Engineer: The target is a bacterial MarR family transcriptional regulator: MDRALAHLNVTPPQFGVMTMIKAYPELSSADLARMSLLTPQTVGVIIANLDRAALIARSPHPVHGRILRISLTEQGSSLLAECRLQVESLEQELIAGFTEAEETTIRRWLVSVATGV

The starting minibinder is: SEDPIALVKRLLRKALEKRGKGSPEAVEEAFQALLRRLEEIRRRNRPYRGDPKFRELIEEMPLREFVLPVIEAQ

In silico complex, binder last:
């Protein structure tokens, strides 16, 4: 598994998009772009690349005005899980020197500003 | 420790210091950029603001996803 992670070069934006797809498996690419930290054009390129790599699946029957649904494949879900382990290691370097309570306070503040609640 | 803004600025300073920066001015600039980015996320996701999945998505995102874009120059 560690060798697979070394062979899979997933960028932070790709990780973010896969995370959103897992959380909201029936959203369109336009909806995902609205939720993302990225521009709609960047999300579109990422989705096309994920599709080409067989990491996502699109709902069938795209027609004029119809919304195309997006979900992770089994390969995509497995890759995301591997990425989360790697990102957690890098995350620990960034948060080193903060207590769990301090990290929770930071995250609550981010949520508060990002949601308005 | 109780002031979330002070904690966020401490996180930003840590990340900036790894790039040879970390002046109070650089930290403040990064913080304002982070605020603008979070407000944009809020506007983009207005229909989802009360949705527990959306709150969880933001809460579970690695902190580096919020920090790196605001400390990297264009």

Analyst: All structures and binding changes here are computed by a model, not measured.

Engineer: What does Y48R/R64T do in the binder?

Analyst: It is predicted to improve binding and becomes the running best. In helix 2, Tyr48 only grazes the target, whereas Arg48 forms a salt bridge with target Asp31, despite lying near the target's positive Arg34. In helix 3, Thr64 keeps a backbone hydrogen bond to target Glu91 and adds packing against target Leu90 and Leu94. Either substitution could account for the gain.

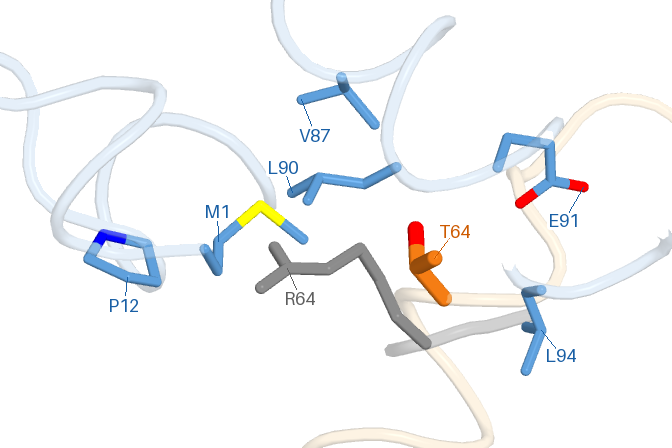
R64T, with the old side chain gray, the new one orange, and target residues including Leu90, Glu91 and Leu94 blue. The close-ups each come from a single predicted structure, whose polar contacts are dashed; the description keeps to bonds found in a majority of the models.

Engineer: What about V8T/R44K?

Analyst: The pair is predicted to be neutral and is not kept. In helix 1, the more polar Thr8 retains target Trp109 but loses Ile106. Lys44 only brushes target Arg34 and Leu37, against which arginine packs.

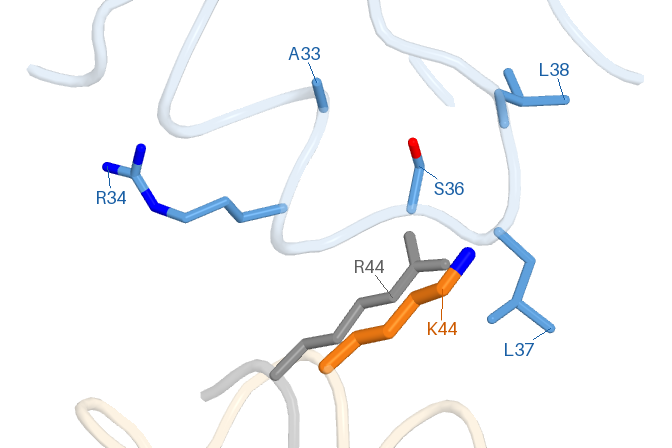
R44K near target Arg34, Ser36 and Leu37.

Engineer: And F54W/L57I, in helix 3?

Analyst: Predicted binding is unchanged, so the running best stands. Trp54 keeps target Met35 and trades Thr115 for a backbone hydrogen bond to Tyr24. Ile57 shifts from target Met20 and Met35 to Tyr24. These exchanges may roughly cancel.

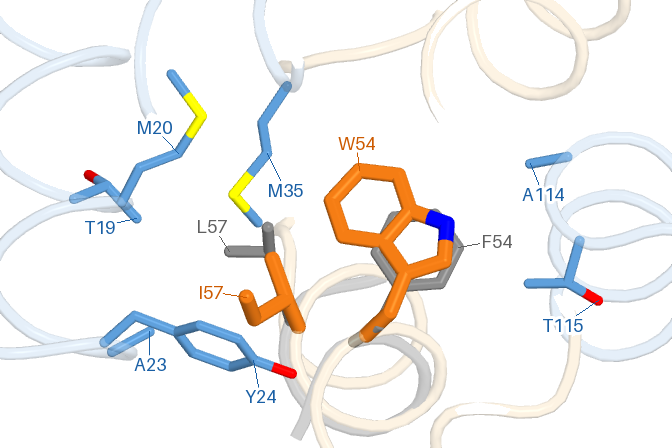
F54W/L57I near target Met20, Tyr24, Met35 and Thr115.

Engineer: How does I41Y/P62G fare?

Analyst: It comes out ahead in the prediction and becomes the running best. Tyr41 packs against target Leu37, as isoleucine does, while Gly62 gives up proline's contact with target Val87. Elsewhere, binder Ile5 reaches target Trp109 and binder Glu60 pairs with target Arg84, though binder Lys18 loses its salt bridge. A larger ring or a more flexible backbone might reseat the binder, but neither is isolated.

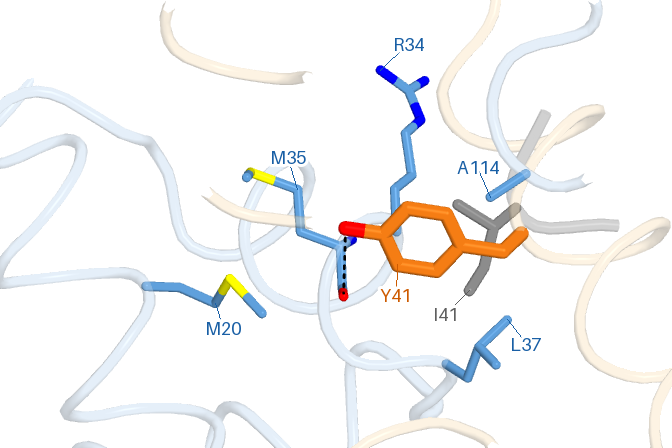
I41Y near target Met35, Leu37 and Ala114.

Engineer: What happens with Y41I/R49A?

Analyst: It is predicted to be strongly deleterious and is dropped. No reliable bound arrangement emerges. In the running best, Tyr41 rests on target Leu37 and Arg49 on target Thr115. Shrinking both may remove too much support, although Ile41 is tolerated in earlier designs.

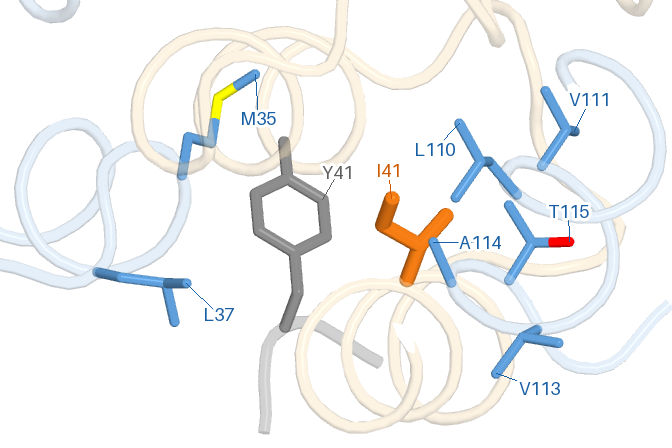
Y41I superimposed on the earlier design's pose, near target Met35, Leu37 and Ala114.

Engineer: What about K53V/E59S?

Analyst: This is predicted to be harmless, but is not adopted. Val53 packs against target Tyr24, like lysine. Ser59 loses packing against target Arg107 and Val111 but retains the backbone hydrogen bond to Arg107, which may matter more than the side chain.

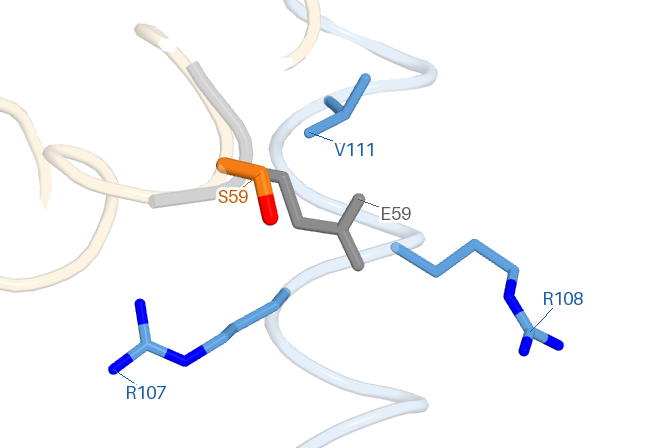
E59S near target Arg107, Arg108 and Val111.

Engineer: And P4S, at the start of helix 1?

Analyst: The prediction is neutral, so Pro4 stays. Serine keeps target Trp109 but loses Thr105, and binder Glu60 loses its salt bridge. Neither lost contact appears essential.

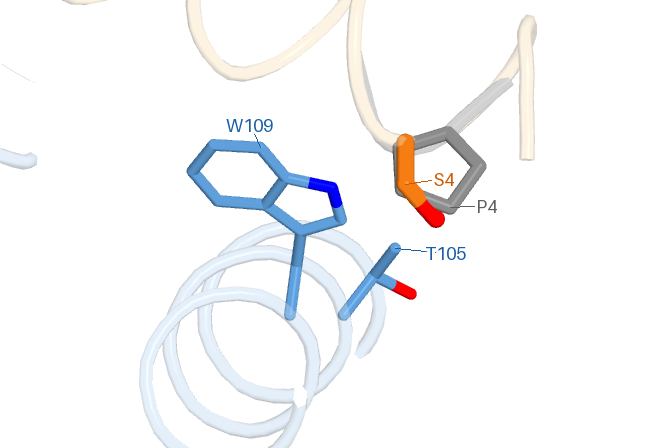
P4S beside target Thr105 and Trp109.

Engineer: What does L11Q/R37M do?

Analyst: Predicted binding is sharply reduced, and the pair is discarded. The model cannot place this variant confidently. Binder Leu11 normally sits against target Leu94, Phe98 and Ile106, a nonpolar patch that would probably suit glutamine's amide poorly. Binder Arg37, which touches target Leu37, changes too, so the cause is uncertain.

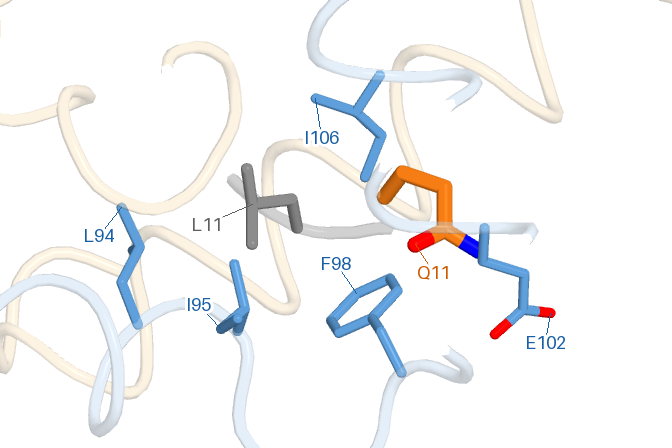
L11Q overlaid on the earlier design's pose, near target Leu94, Phe98 and Ile106.

Engineer: How about V8I/K53F?

Analyst: It comes out far behind in the prediction and is set aside. There is no trustworthy complex to inspect. Binder Val8 ordinarily fits against target Ile106 and Trp109, and binder Lys53 against target Tyr24. Added bulk might crowd either site.

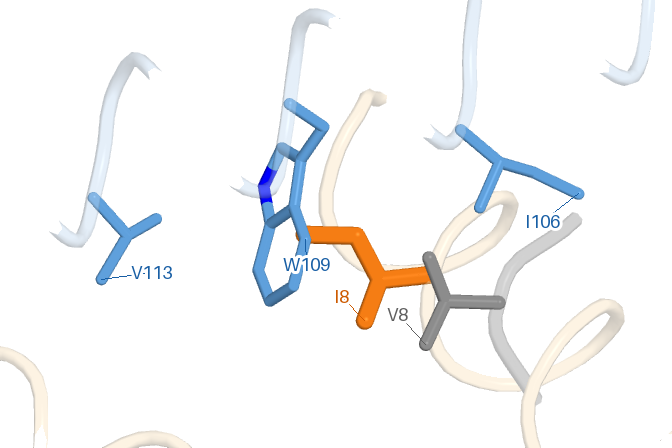
V8I placed on the earlier design's pose, near target Ile106, Trp109 and Val113.

Engineer: And R44K alone?

Analyst: It is predicted to be beneficial and becomes the running best. Arg44 packs against target Leu37, whereas Lys44 packs against target Ser36 and hydrogen bonds to its backbone. The slimmer side chain seems to suit this loop. The earlier neutral trial includes V8T and lacks I41Y/P62G, so context may explain the difference.

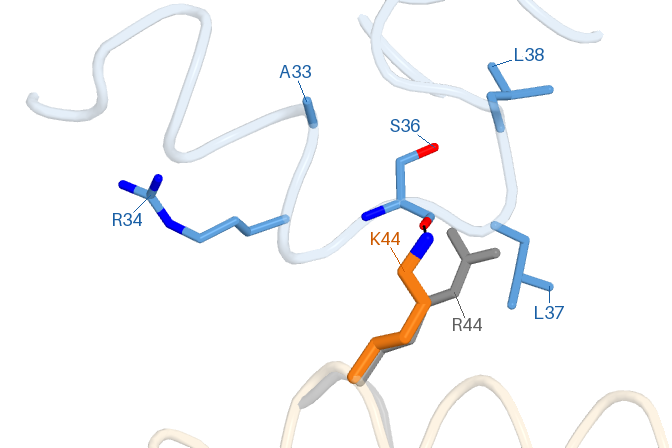
R44K beside target Ser36, Leu37 and Leu38.

Engineer: What comes of K53R/E65Q?

Analyst: It is predicted to impair binding and is not retained. Arg53 keeps target Tyr24 and adds a salt bridge to Glu26. Gln65 makes no lasting contact, where glutamate skims target Leu37. Binder Lys44 also stops packing against target Ser36. An added salt bridge does not guarantee a better prediction.

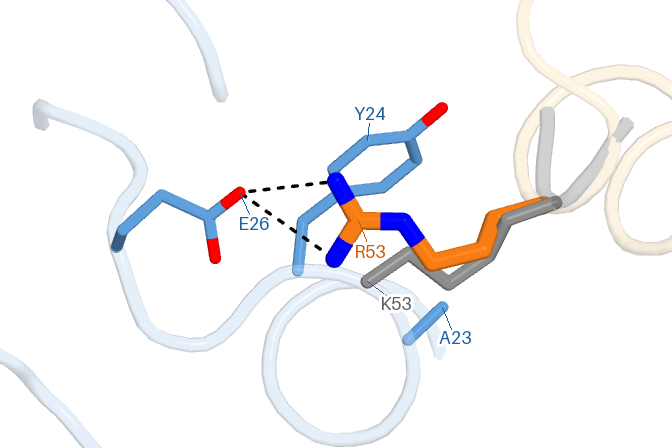
K53R near target Ala23, Tyr24 and Glu26.

Engineer: What about L38G/L57A?

Analyst: The pair is predicted to be very harmful and is rejected. No convincing docked structure results. In the running best, binder Leu38 packs against target Trp109, Leu110 and Val113, and binder Leu57 against target Ala23. Both substitutions strip away nonpolar surface, and glycine may also destabilize helix 2.

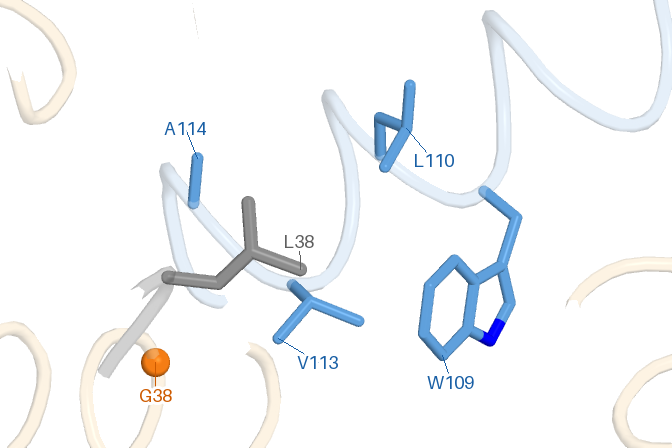
L38G superimposed on the earlier design's pose, near target Trp109, Leu110 and Val113.

Engineer: And R48F/L63N?

Analyst: Predicted binding is reduced, so neither is carried forward. Phe48 finds no stable partner, whereas arginine packs against target Met35. Asn63 retains target Glu91 and Leu94 but loses Arg107, and its polar amide may suit this site less well than leucine. Binder Tyr41 gains contacts with target Met35, apparently without compensating.

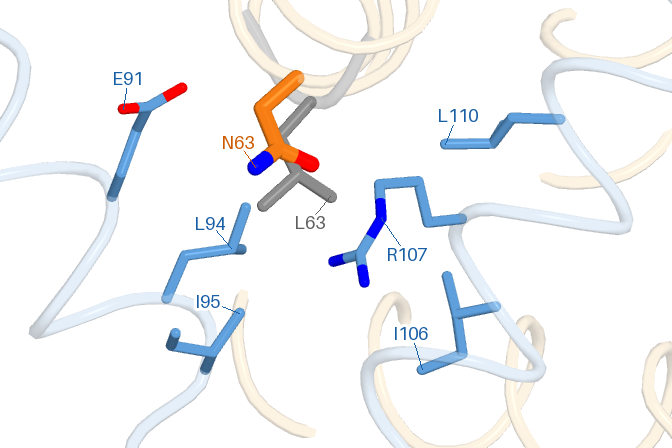
L63N near target Glu91, Leu94 and Arg107.

Engineer: What does K18R do?

Analyst: It is predicted to be neutral, and Lys18 remains. Both positive side chains in helix 1 only graze target Glu93, so little seems to be at stake.

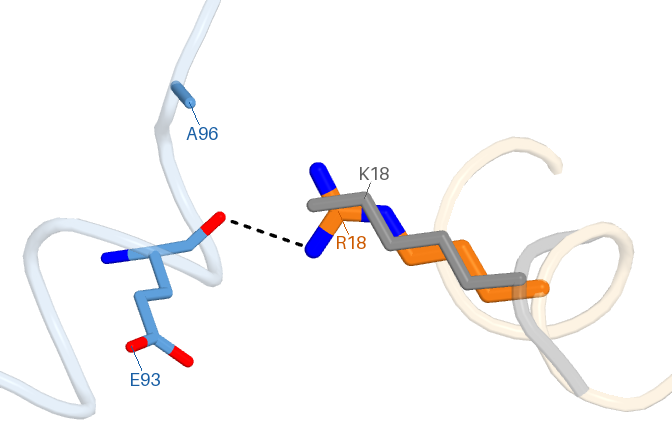
K18R near target Glu93 and Ala96.

Engineer: How does I5E/Y41I fare?

Analyst: It is predicted to impair binding severely and is dropped. The binder's placement becomes unreliable. I5E puts a charge where isoleucine meets target Trp109, and Y41I removes the ring resting on target Leu37. Both trials containing Y41I fall far behind, which suggests tyrosine matters here, but neither isolates it.

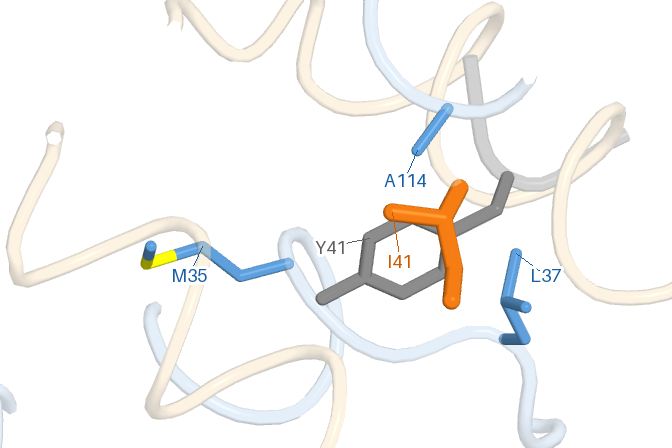
Y41I near target Met35, Leu37 and Ala114.

Engineer: What about K53L?

Analyst: It comes out behind in the prediction, so lysine stays. Leu53 still packs against target Tyr24, but binder Asp51 loses its hydrogen bond to that tyrosine, and binder Lys44 its packing against target Ser36. Binder Arg48 regains its salt bridge with target Asp31. The losses may outweigh that gain, though lost charge alone is a doubtful explanation, since valine is tolerated alongside E59S.

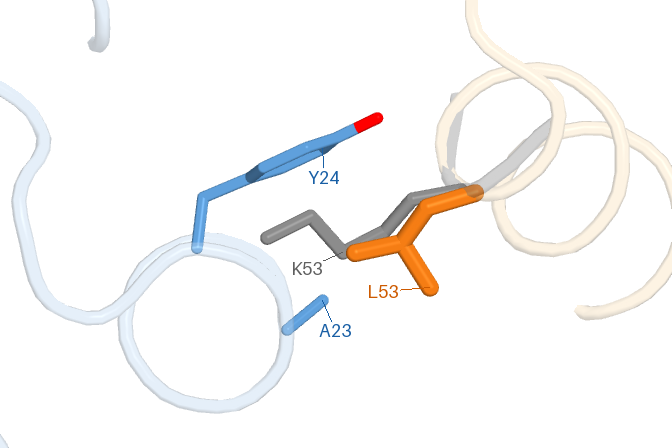
K53L beside target Ala23 and Tyr24.

Engineer: And K53R/E59A?

Analyst: Predicted binding is unchanged, and the running best holds. Arg53 packs against target Tyr24, while Ala59 loses target Val111 but keeps the backbone hydrogen bond to Arg107. This hints that E65Q contributes to the earlier drop with K53R, though the contacts do not explain why.

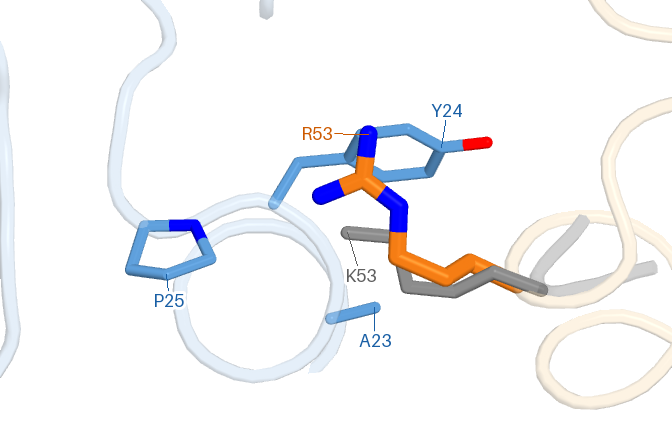
K53R near target Ala23, Tyr24 and Pro25.

Engineer: Which design is best overall?

Analyst: The one carrying I41Y/R44K/Y48R/P62G/R64T, which comes out far ahead of the start in the prediction, with a confidently modelled interface: SEDPIALVKRLLRKALEKRGKGSPEAVEEAFQALLRRLEEYRRKNRPRRGDPKFRELIEEMGLTEFVLPVIEAQ

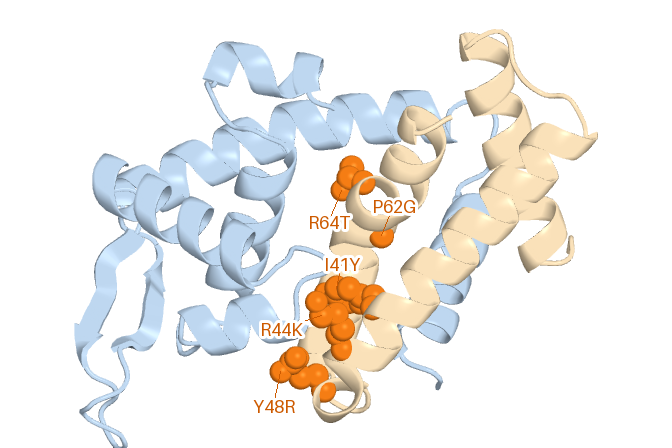
The final complex, with the target pale blue, the binder pale orange and side chains that differ from the start as orange spheres.

Engineer: What does this target want from a binder?

Analyst: The predictions favor nonpolar side chains over target Leu94, Phe98, Ile106, Trp109 and Leu110, supplied by binder Ile5, Val8, Leu11, Phe31, Leu38 and Leu63. At the target's Met35 to Leu37 stretch, they favor binder Tyr41 for packing, Lys44 for a backbone hydrogen bond and Arg48 beside Met35. Helix 3 does well with Gly62, Thr64 against target Glu91, and Lys53 against target Tyr24, which binder Asp51 hydrogen bonds. Binder positions 4, 18 and 59 tolerate the substitutions tried.

The predictions disfavor leucine at binder position 53. They also argue against polar residues at 5, 11 or 63, extra bulk at 8 or 53, and smaller side chains at 38, 41, 49 or 57, although those warnings rest on paired substitutions.